# Tuning an antibody against a KTSC domain

The target is a KTSC domain-containing protein: MERIPVQSSNLASVGYDSGTATLEVEFLSGAVYQYFGVPESVYEGLLNAPSKGRYLDQFVKKAGYSYARIA

The starting binder is an antibody Fv: VH: QVQLVQSGAEVKKPGASVKVSCKAFGYTFTGYFIHWVRQAPGQGLEWVGWIYVYRGVANYAQKFQGRVTMTRDTSISTAYMELSRLRSDDTAVYYCARRGELYVPLAIWGQGTMVTVSS VL: DIQMTQSPSSVSASVGDRVTIACRASESVDDRLNWYQQRPGKAPQLLIYAADTLQSGVPSRFSGSGSGTDFTLTINSLQPEDFATYYCQQTSTPPYTFGGGTKLEIK

Predicted starting complex, target first:
Amino acid sequence: MERIPVQSSNLASVGYDSGTATLEVEFLSGAVYQYFGVPESVYEGLLNAPSKGRYLDQFVKKAGYSYARIA
Amino acid sequence: QVQLVQSGAEVKKPGASVKVSCKAFGYTFTGYFIHWVRQAPGQGLEWVGWIYVYRGVANYAQKFQGRVTMTRDTSISTAYMELSRLRSDDTAVYYCARRGELYVPLAIWGQGTMVTVSS
Amino acid sequence: DIQMTQSPSSVSASVGDRVTIACRASESVDDRLNWYQQRPGKAPQLLIYAADTLQSGVPSRFSGSGSGTDFTLTINSLQPEDFATYYCQQTSTPPYTFGGGTKLEIK
């Protein structure tokens, strides 16, 4: 999945696949996670958030989306 | 007034197909996924799949892959589930459901559509 | 697929009793565990999500606990309206499987 580099204290890059509704997040630690069944508006909100780490926590992690670590 | 209203009961013969509708009210239809869950008489709940309304892409439980098709018509805020090559063990109530706001799984359910498959 | 095993399959109890229902996942689902109540002839109603968070409008006598593979729904001081069937569901990995259900009956 193609990812866009971001400025964040926690995240390195983020990407979204509209064909599978999948959000992909690379952390500064090197970990990569995929979140499934994510609306595109959530990805757009993450890109535009003042704090991407807080947005991810509130609107992705705590929203209960299925996920997998792929790296 | 967030609400999902489903089509009426159906009686089908084995080998036929059925298409159940789920009309959405009171929210931006394209902002959500629609899930389908079924329940055979006297039995438990079984997840069939979801459709991402905005893109029209779907994800199905493997058990239904090849027999189920989920679609939608955004102009009338309606989701559809079509199940083909019906068998008697497809007799069930079929529910559509949507997540709630924020972090709330399947909080909004349609009333259910009984599909009876009998010879 | 992740298998969800509920126990017991049914329980008889009296008004005022404390009832505990167990749900076990075949592999870790973290906190991606939801509980539903279903009254006869009705659609399921969400009770608890994220293992332990009550849905809005759900009475405080309901509580959930657990993480990973072992989860519990507890009803304190059972009320007449609580006689229903209860289902757990994992939403960690598709397909989003349900437990087999626990029917709570009046003694």
């Amino acid at each position: 999945m193609e990812r866009i580099p971001v400025q964040s204290s926690n995240l390195a890059s983020v990407g979204y696949d509209s064909g599978t509704a999948t959000l992909e997040v690379e952390f500064l630690s090197g970990a990569v996670y995929q979140y499934f069944g994510v609306p595109e508006s959530v990805y757009e909100g993450l890109l535009n958030a003042p704090s991407k780490g807080r947005y991810l926590d509130q609107f992705v992690k705590k929203a209960g989306y299925s996920y997998a670590r792929i790296a | 007034q967030v609400q999902l209203v489903q089509s009426g009961a159906e009686v089908k013969k084995p080998g036929a197909s059925v298409k159940v509708s789920c009309k959405a009210f009171g929210y931006t239809f394209t902002g959500y996924f629609i899930h389908w869950v079924r329940q055979a008489p006297g039995q438990g709940l079984e997840w069939v799949g979801w459709i991402y309304v905005y893109r029209g892409v779907a994800n199905y439980a493997q058990k239904f892959q090849g027999r189920v098709t989920m679609t939608r018509d955004t102009s009338i805020s309606t989701a559809y589930m079509e199940l083909s090559r019906l068998r008697s063990d497809d007799t069930a109530v079929y529910y559509c459901a949507r997540r709630g706001e924020l972090y709330v799984p399947l909080a909004i359910w349609g009333q259910g559509t009984m599909v009876t498959v009998s010879s | 697929d992740i298998q969800m095993t509920q126990s017991p399959s049914s329980v008889s109890a009296s008004v005022g009793d404390r009832v505990t229902i167990a749900c076990r996942a075949s592999e870790s689902v973290d906190d991606r565990l939801n509980w539903y109540q279903q009254r006869p002839g009705k659609a399921p109603q969400l009770l608890i999500y994220a293992a332990d968070t009550l849905q809005s409008g759900v009475p405080s006598r309901f509580s959930g606990s657990g993480s990973g593979t072992d989860f519990t729904l507890t009803i304190n001081s059972l009320q007449p309206e609580d006689f229903a069937t209860y289902y757990c569901q994992q939403t960690s990995t598709p397909p989003y499987t349900f437990g087999g259900g626990t029917k709570l009956e009046i003694k």

The site on the target spans three stretches: Tyr16 to Ala21, Tyr35 to Val42, and Gln58 to Tyr67. Much of it is loop, with small residues that leave the backbone accessible. The heavy chain covers the first two stretches and shares the third with the light chain.

Residues are numbered sequentially along each chain, not by an antibody scheme. All structures and binding effects here are computed predictions, not laboratory measurements.

Step 1. Heavy-chain R55Y replaces a CDR-H2 arginine that rests against target Ser18 and forms a salt bridge with target Glu40. The variant is predicted to bind far more weakly than the start and has no reliable pose. Tyrosine is neutral, so losing the charge pair is a likely cause.

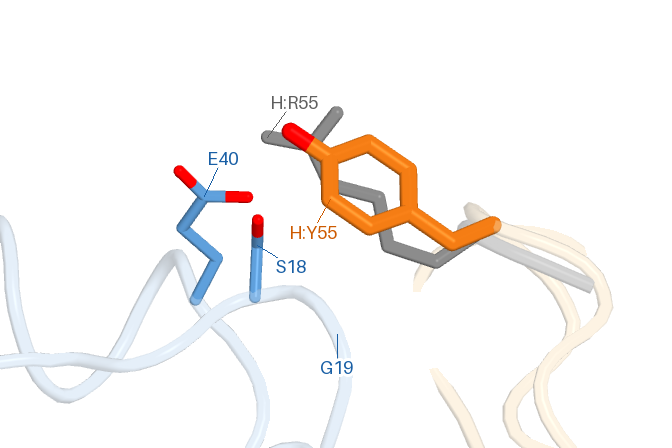
Heavy-chain R55Y is overlaid on the earlier pose, with the old side chain gray, the new one orange, and target Ser18, Gly19 and Glu40 blue. Here and below, any dashes link polar atoms that lie close in one sampled model; only those that persist from model to model count as bonds in the text.

Step 2. Light-chain R32K changes a CDR-L1 arginine that hydrogen-bonds to the target backbone at Lys61, Gly64 and Tyr65 and lies against Gly64 and Tyr67. This is predicted to impair binding severely, leaving the complex uncertain. Lysine keeps the charge, but probably cannot replace arginine's flat guanidinium group, which can reach several backbone carbonyls at once.

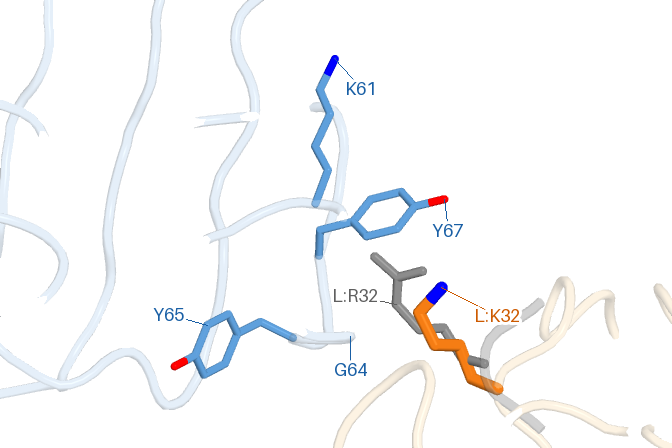
Light-chain R32K is shown with target Lys61, Gly64, Tyr65 and Tyr67.

Step 3. Heavy-chain F33H alters a CDR-H1 phenylalanine nestled against target Ala21, Gly37, Val38 and Pro39. Predicted binding is much weaker, and the antibody cannot be placed with confidence. Histidine is aromatic too, but its smaller, polar ring seems a poor partner for this nonpolar patch.

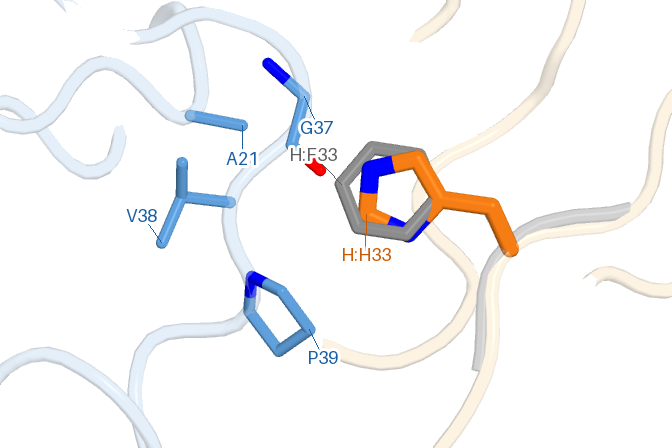
Heavy-chain F33H is overlaid on the earlier pose beside target Ala21, Gly37, Val38 and Pro39.

Step 4. Heavy-chain F33L offers the same patch a leucine in place of phenylalanine. The substitution is predicted to impair binding greatly, with no dependable structure to inspect. Leucine is nonpolar, which suggests that hydrophobicity alone is not enough here.

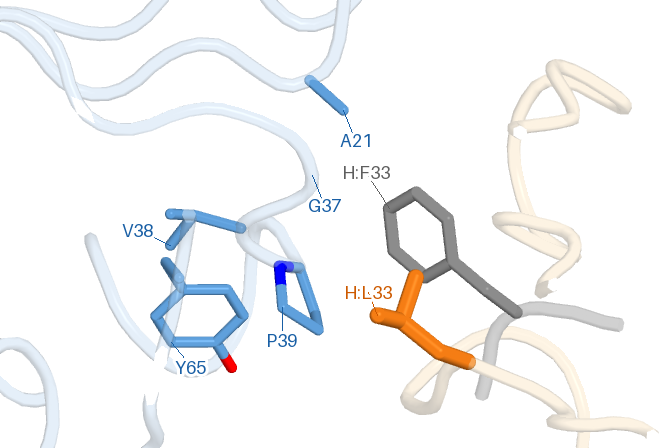
Heavy-chain F33L appears with target Ala21, Gly37, Val38, Pro39 and Tyr65.

Step 5. Heavy-chain F33I tries isoleucine, which branches close to the backbone, against that patch. This variant is also predicted to bind far more weakly, and its pose is unresolved. Together, the three replacements suggest that the patch suits a side chain that is broad, flat and nonpolar all at once.

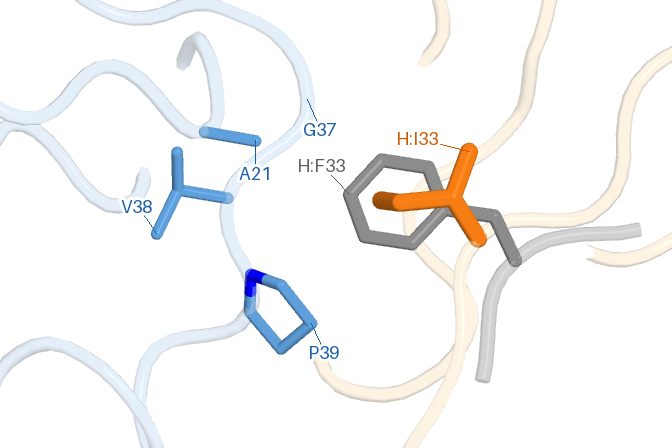
Heavy-chain F33I is drawn with target Ala21, Gly37, Val38 and Pro39.

Step 6. Heavy-chain Y103R replaces a CDR-H3 tyrosine that touches target Ala63. Predicted binding is essentially unchanged, so the start remains the current lead. The arginine contacts target Lys62 as well as Ala63, and heavy-chain Arg99 gains a hydrogen bond to the Ala63 backbone. Putting a positive charge beside a lysine may offset those gains.

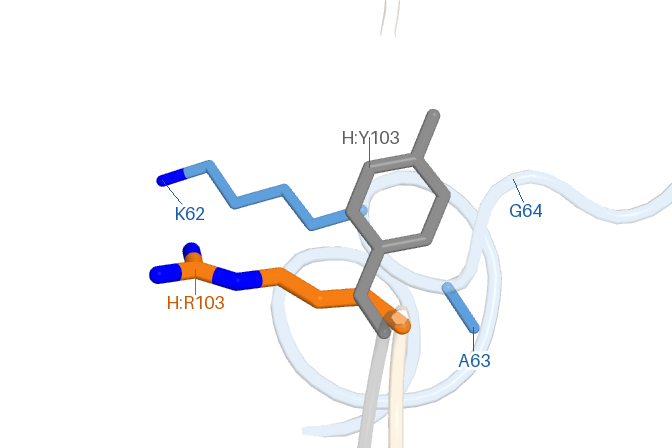
Heavy-chain Y103R is shown with target Lys62, Ala63 and Gly64.

Step 7. Heavy-chain R99Y changes a CDR-H3 arginine that only grazes target Tyr65. The variant is predicted to bind more weakly, and its placement is uncertain. So faint a contact does not explain the loss, though the arginine may help shape its own loop.

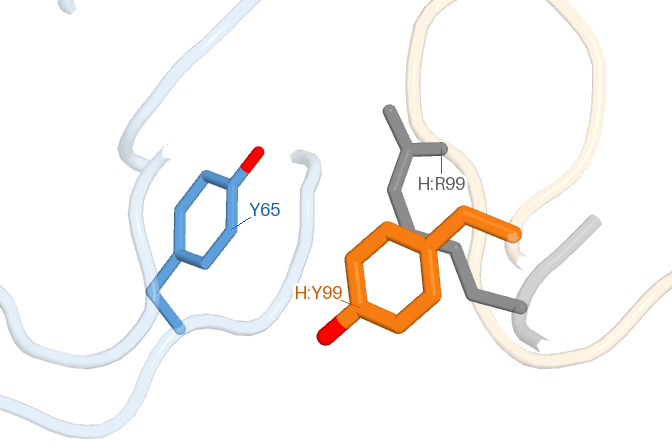
Heavy-chain R99Y appears beside target Tyr65.

Step 8. Heavy-chain Y103P puts proline in place of the tyrosine against target Ala63. It is predicted to improve binding, and this variant becomes the current lead. Proline touches the same alanine, so the contacts offer no clear reason. Since flexible arginine makes no difference here, proline's constrained backbone may be what helps, by steadying CDR-H3.

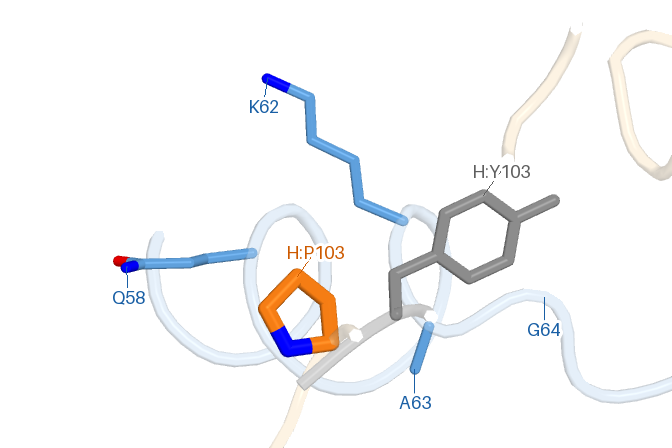
Heavy-chain Y103P is drawn with target Gln58, Lys62, Ala63 and Gly64.

Step 9. Heavy-chain V57N replaces a CDR-H2 valine that sits against target Gly19. Compared with the current lead, the variant is predicted to bind much more weakly, and no trustworthy pose emerges. Valine probably fits snugly over the glycine, whereas asparagine would have to shed water, perhaps without finding a hydrogen-bond partner.

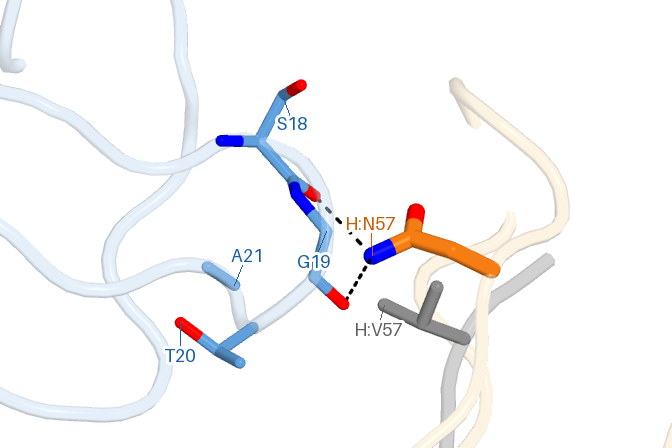
Heavy-chain V57N is shown with target Ser18, Gly19, Thr20 and Ala21.

Step 10. Heavy-chain F33L returns, now alongside heavy-chain Pro103, replacing the ring that meets target Ala21, Gly37, Val38 and Pro39. Again it is predicted to impair binding sharply, with no settled pose. The proline apparently does not relax the need for phenylalanine.

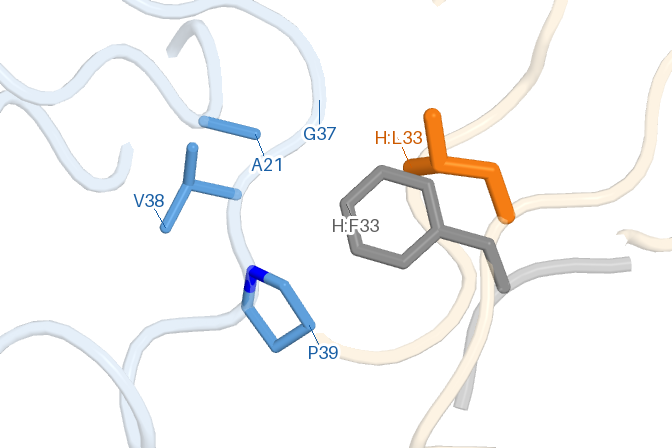
Heavy-chain F33L appears with target Ala21, Gly37, Val38 and Pro39.

Step 11. Heavy-chain R55H revisits the arginine that touches target Ser18 and pairs with target Glu40. Far weaker binding is predicted, and the bound arrangement is unclear. Histidine is shorter and mostly uncharged at neutral pH, so, like tyrosine, it probably cannot sustain the salt bridge.

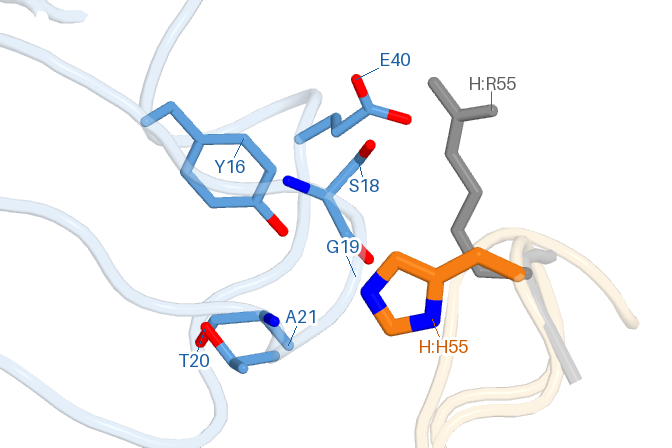
Heavy-chain R55H is overlaid on the earlier pose among target residues including Ser18, Gly19 and Glu40.

Step 12. Heavy-chain Y52F removes the hydroxyl from a CDR-H2 tyrosine that lies against target Ala21 and Pro39 and hydrogen-bonds to the Glu40 backbone. The substitution is predicted to impair binding strongly and yields no reliable complex. Because the ring remains, the missing hydrogen bond is the likeliest cause.

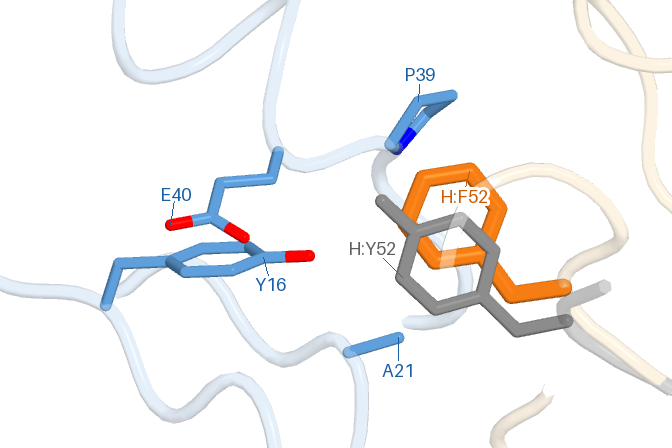
Heavy-chain Y52F is drawn with target Tyr16, Ala21, Pro39 and Glu40.

Step 13. Light-chain P94L changes a CDR-L3 proline in contact with target Ser66. The variant is predicted to bind far more tightly and becomes the current lead. Leucine still touches Ser66, while light-chain Tyr96 loses both its hydrogen bond and its packing there. Heavy-chain Tyr52, Arg99 and Pro103 gain contacts with target Glu40, Ala63 and Lys62, respectively. A larger nonpolar side chain on a freer backbone may let the whole antibody settle more closely.

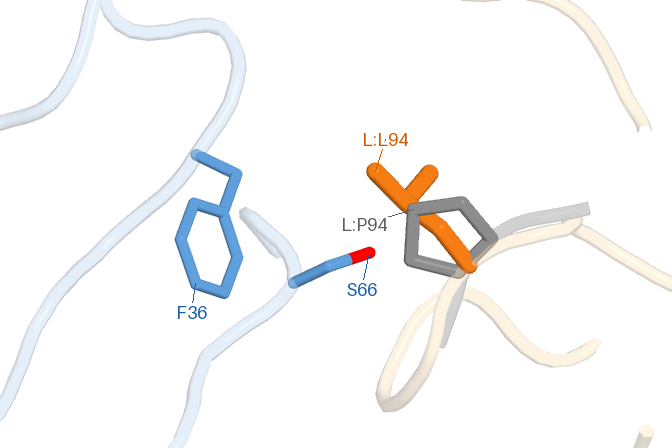
Light-chain P94L is shown with target Phe36 and Ser66.

Step 14. Heavy-chain Y54K replaces a CDR-H2 tyrosine that leans on target Glu40. It is predicted to improve binding and is carried into the current lead. Lysine keeps the contact and adds a salt bridge. The gain plausibly comes from giving the glutamate a second positive partner alongside heavy-chain Arg55.

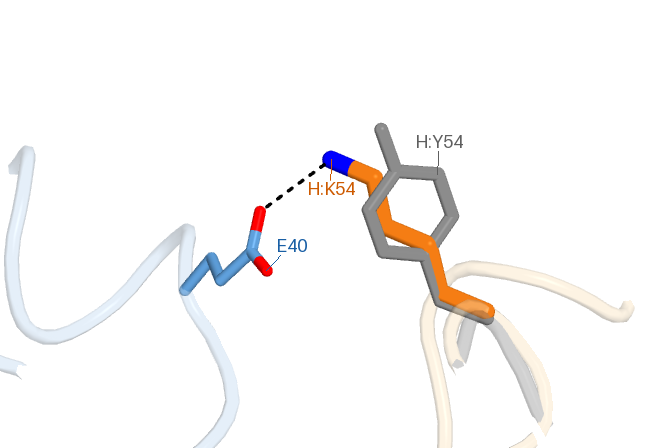
Heavy-chain Y54K appears beside target Glu40.

Step 15. Light-chain T91F alters a CDR-L3 threonine that hydrogen-bonds to the backbone of target Gly64 and, through its own backbone, to both the backbone and side chain of target Ser66. This variant is predicted to bind much more weakly and is set aside. Phenylalanine touches Gly64 but makes none of those bonds. Light-chain Arg32 gains a hydrogen bond to the target Lys61 backbone, but heavy-chain Arg99 loses its packing against target Tyr65, as do heavy-chain Pro103 and light-chain Ala50 against target Lys62. The bulky ring probably wedges the loops apart.

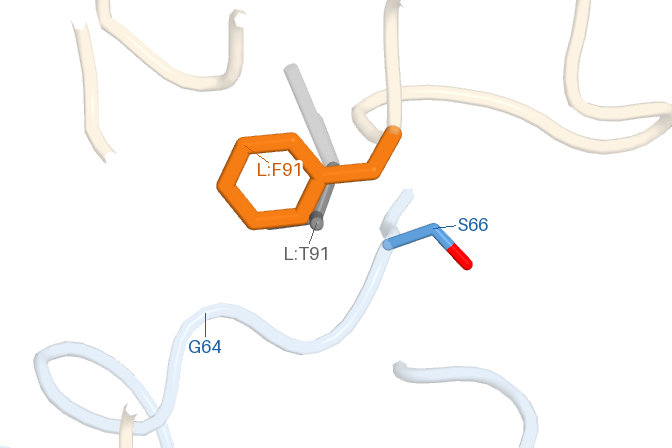
Light-chain T91F is drawn with target Gly64 and Ser66.

The best design overall combines heavy-chain Y54K and Y103P with light-chain P94L, and is predicted to bind far more tightly than the start, in a confidently modelled pose.

Its sequence is: VH: QVQLVQSGAEVKKPGASVKVSCKAFGYTFTGYFIHWVRQAPGQGLEWVGWIYVKRGVANYAQKFQGRVTMTRDTSISTAYMELSRLRSDDTAVYYCARRGELPVPLAIWGQGTMVTVSS VL: DIQMTQSPSSVSASVGDRVTIACRASESVDDRLNWYQQRPGKAPQLLIYAADTLQSGVPSRFSGSGSGTDFTLTINSLQPEDFATYYCQQTSTLPYTFGGGTKLEIK

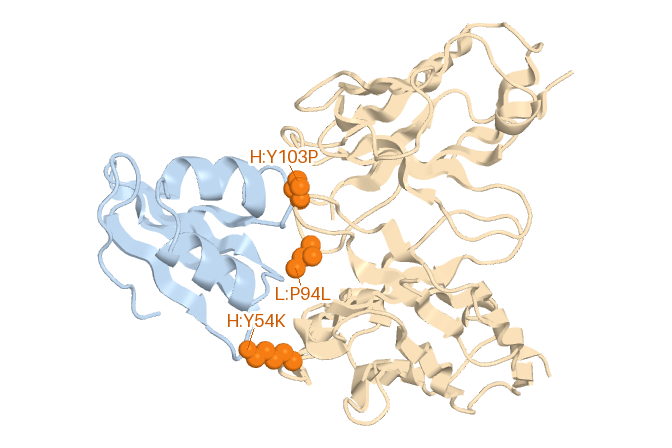
The final complex shows the target in pale blue and the antibody in pale orange, with side chains that differ from the start as orange spheres.

On the heavy chain, the predictions favor Phe33 over the target's nonpolar Ala21, Gly37, Val38 and Pro39, and compact Val57 against target Gly19. Target Glu40 is best served by positive charges from heavy-chain Lys54 and Arg55, plus a hydrogen bond from heavy-chain Tyr52 to its backbone. Beside target Lys62 and Ala63, proline is the preferred residue among those tried at heavy-chain 103.

On the light chain, they favor Arg32 and small, polar Thr91, both hydrogen-bonding along the target backbone from Gly64 to Ser66. Nonpolar light-chain Leu94 completes this side, meeting target Phe36 and Ser66 in the final model.

The predictions argue against removing the charge at heavy-chain 55, the hydroxyl at 52 or the phenyl ring at 33, and against asparagine at heavy-chain 57, tyrosine at heavy-chain 99 or a bulky ring at light-chain 91. Even lysine for arginine at light-chain 32 is predicted to be costly, which suggests that this target's exposed backbone calls for the right hydrogen-bond geometry as well as the right charge.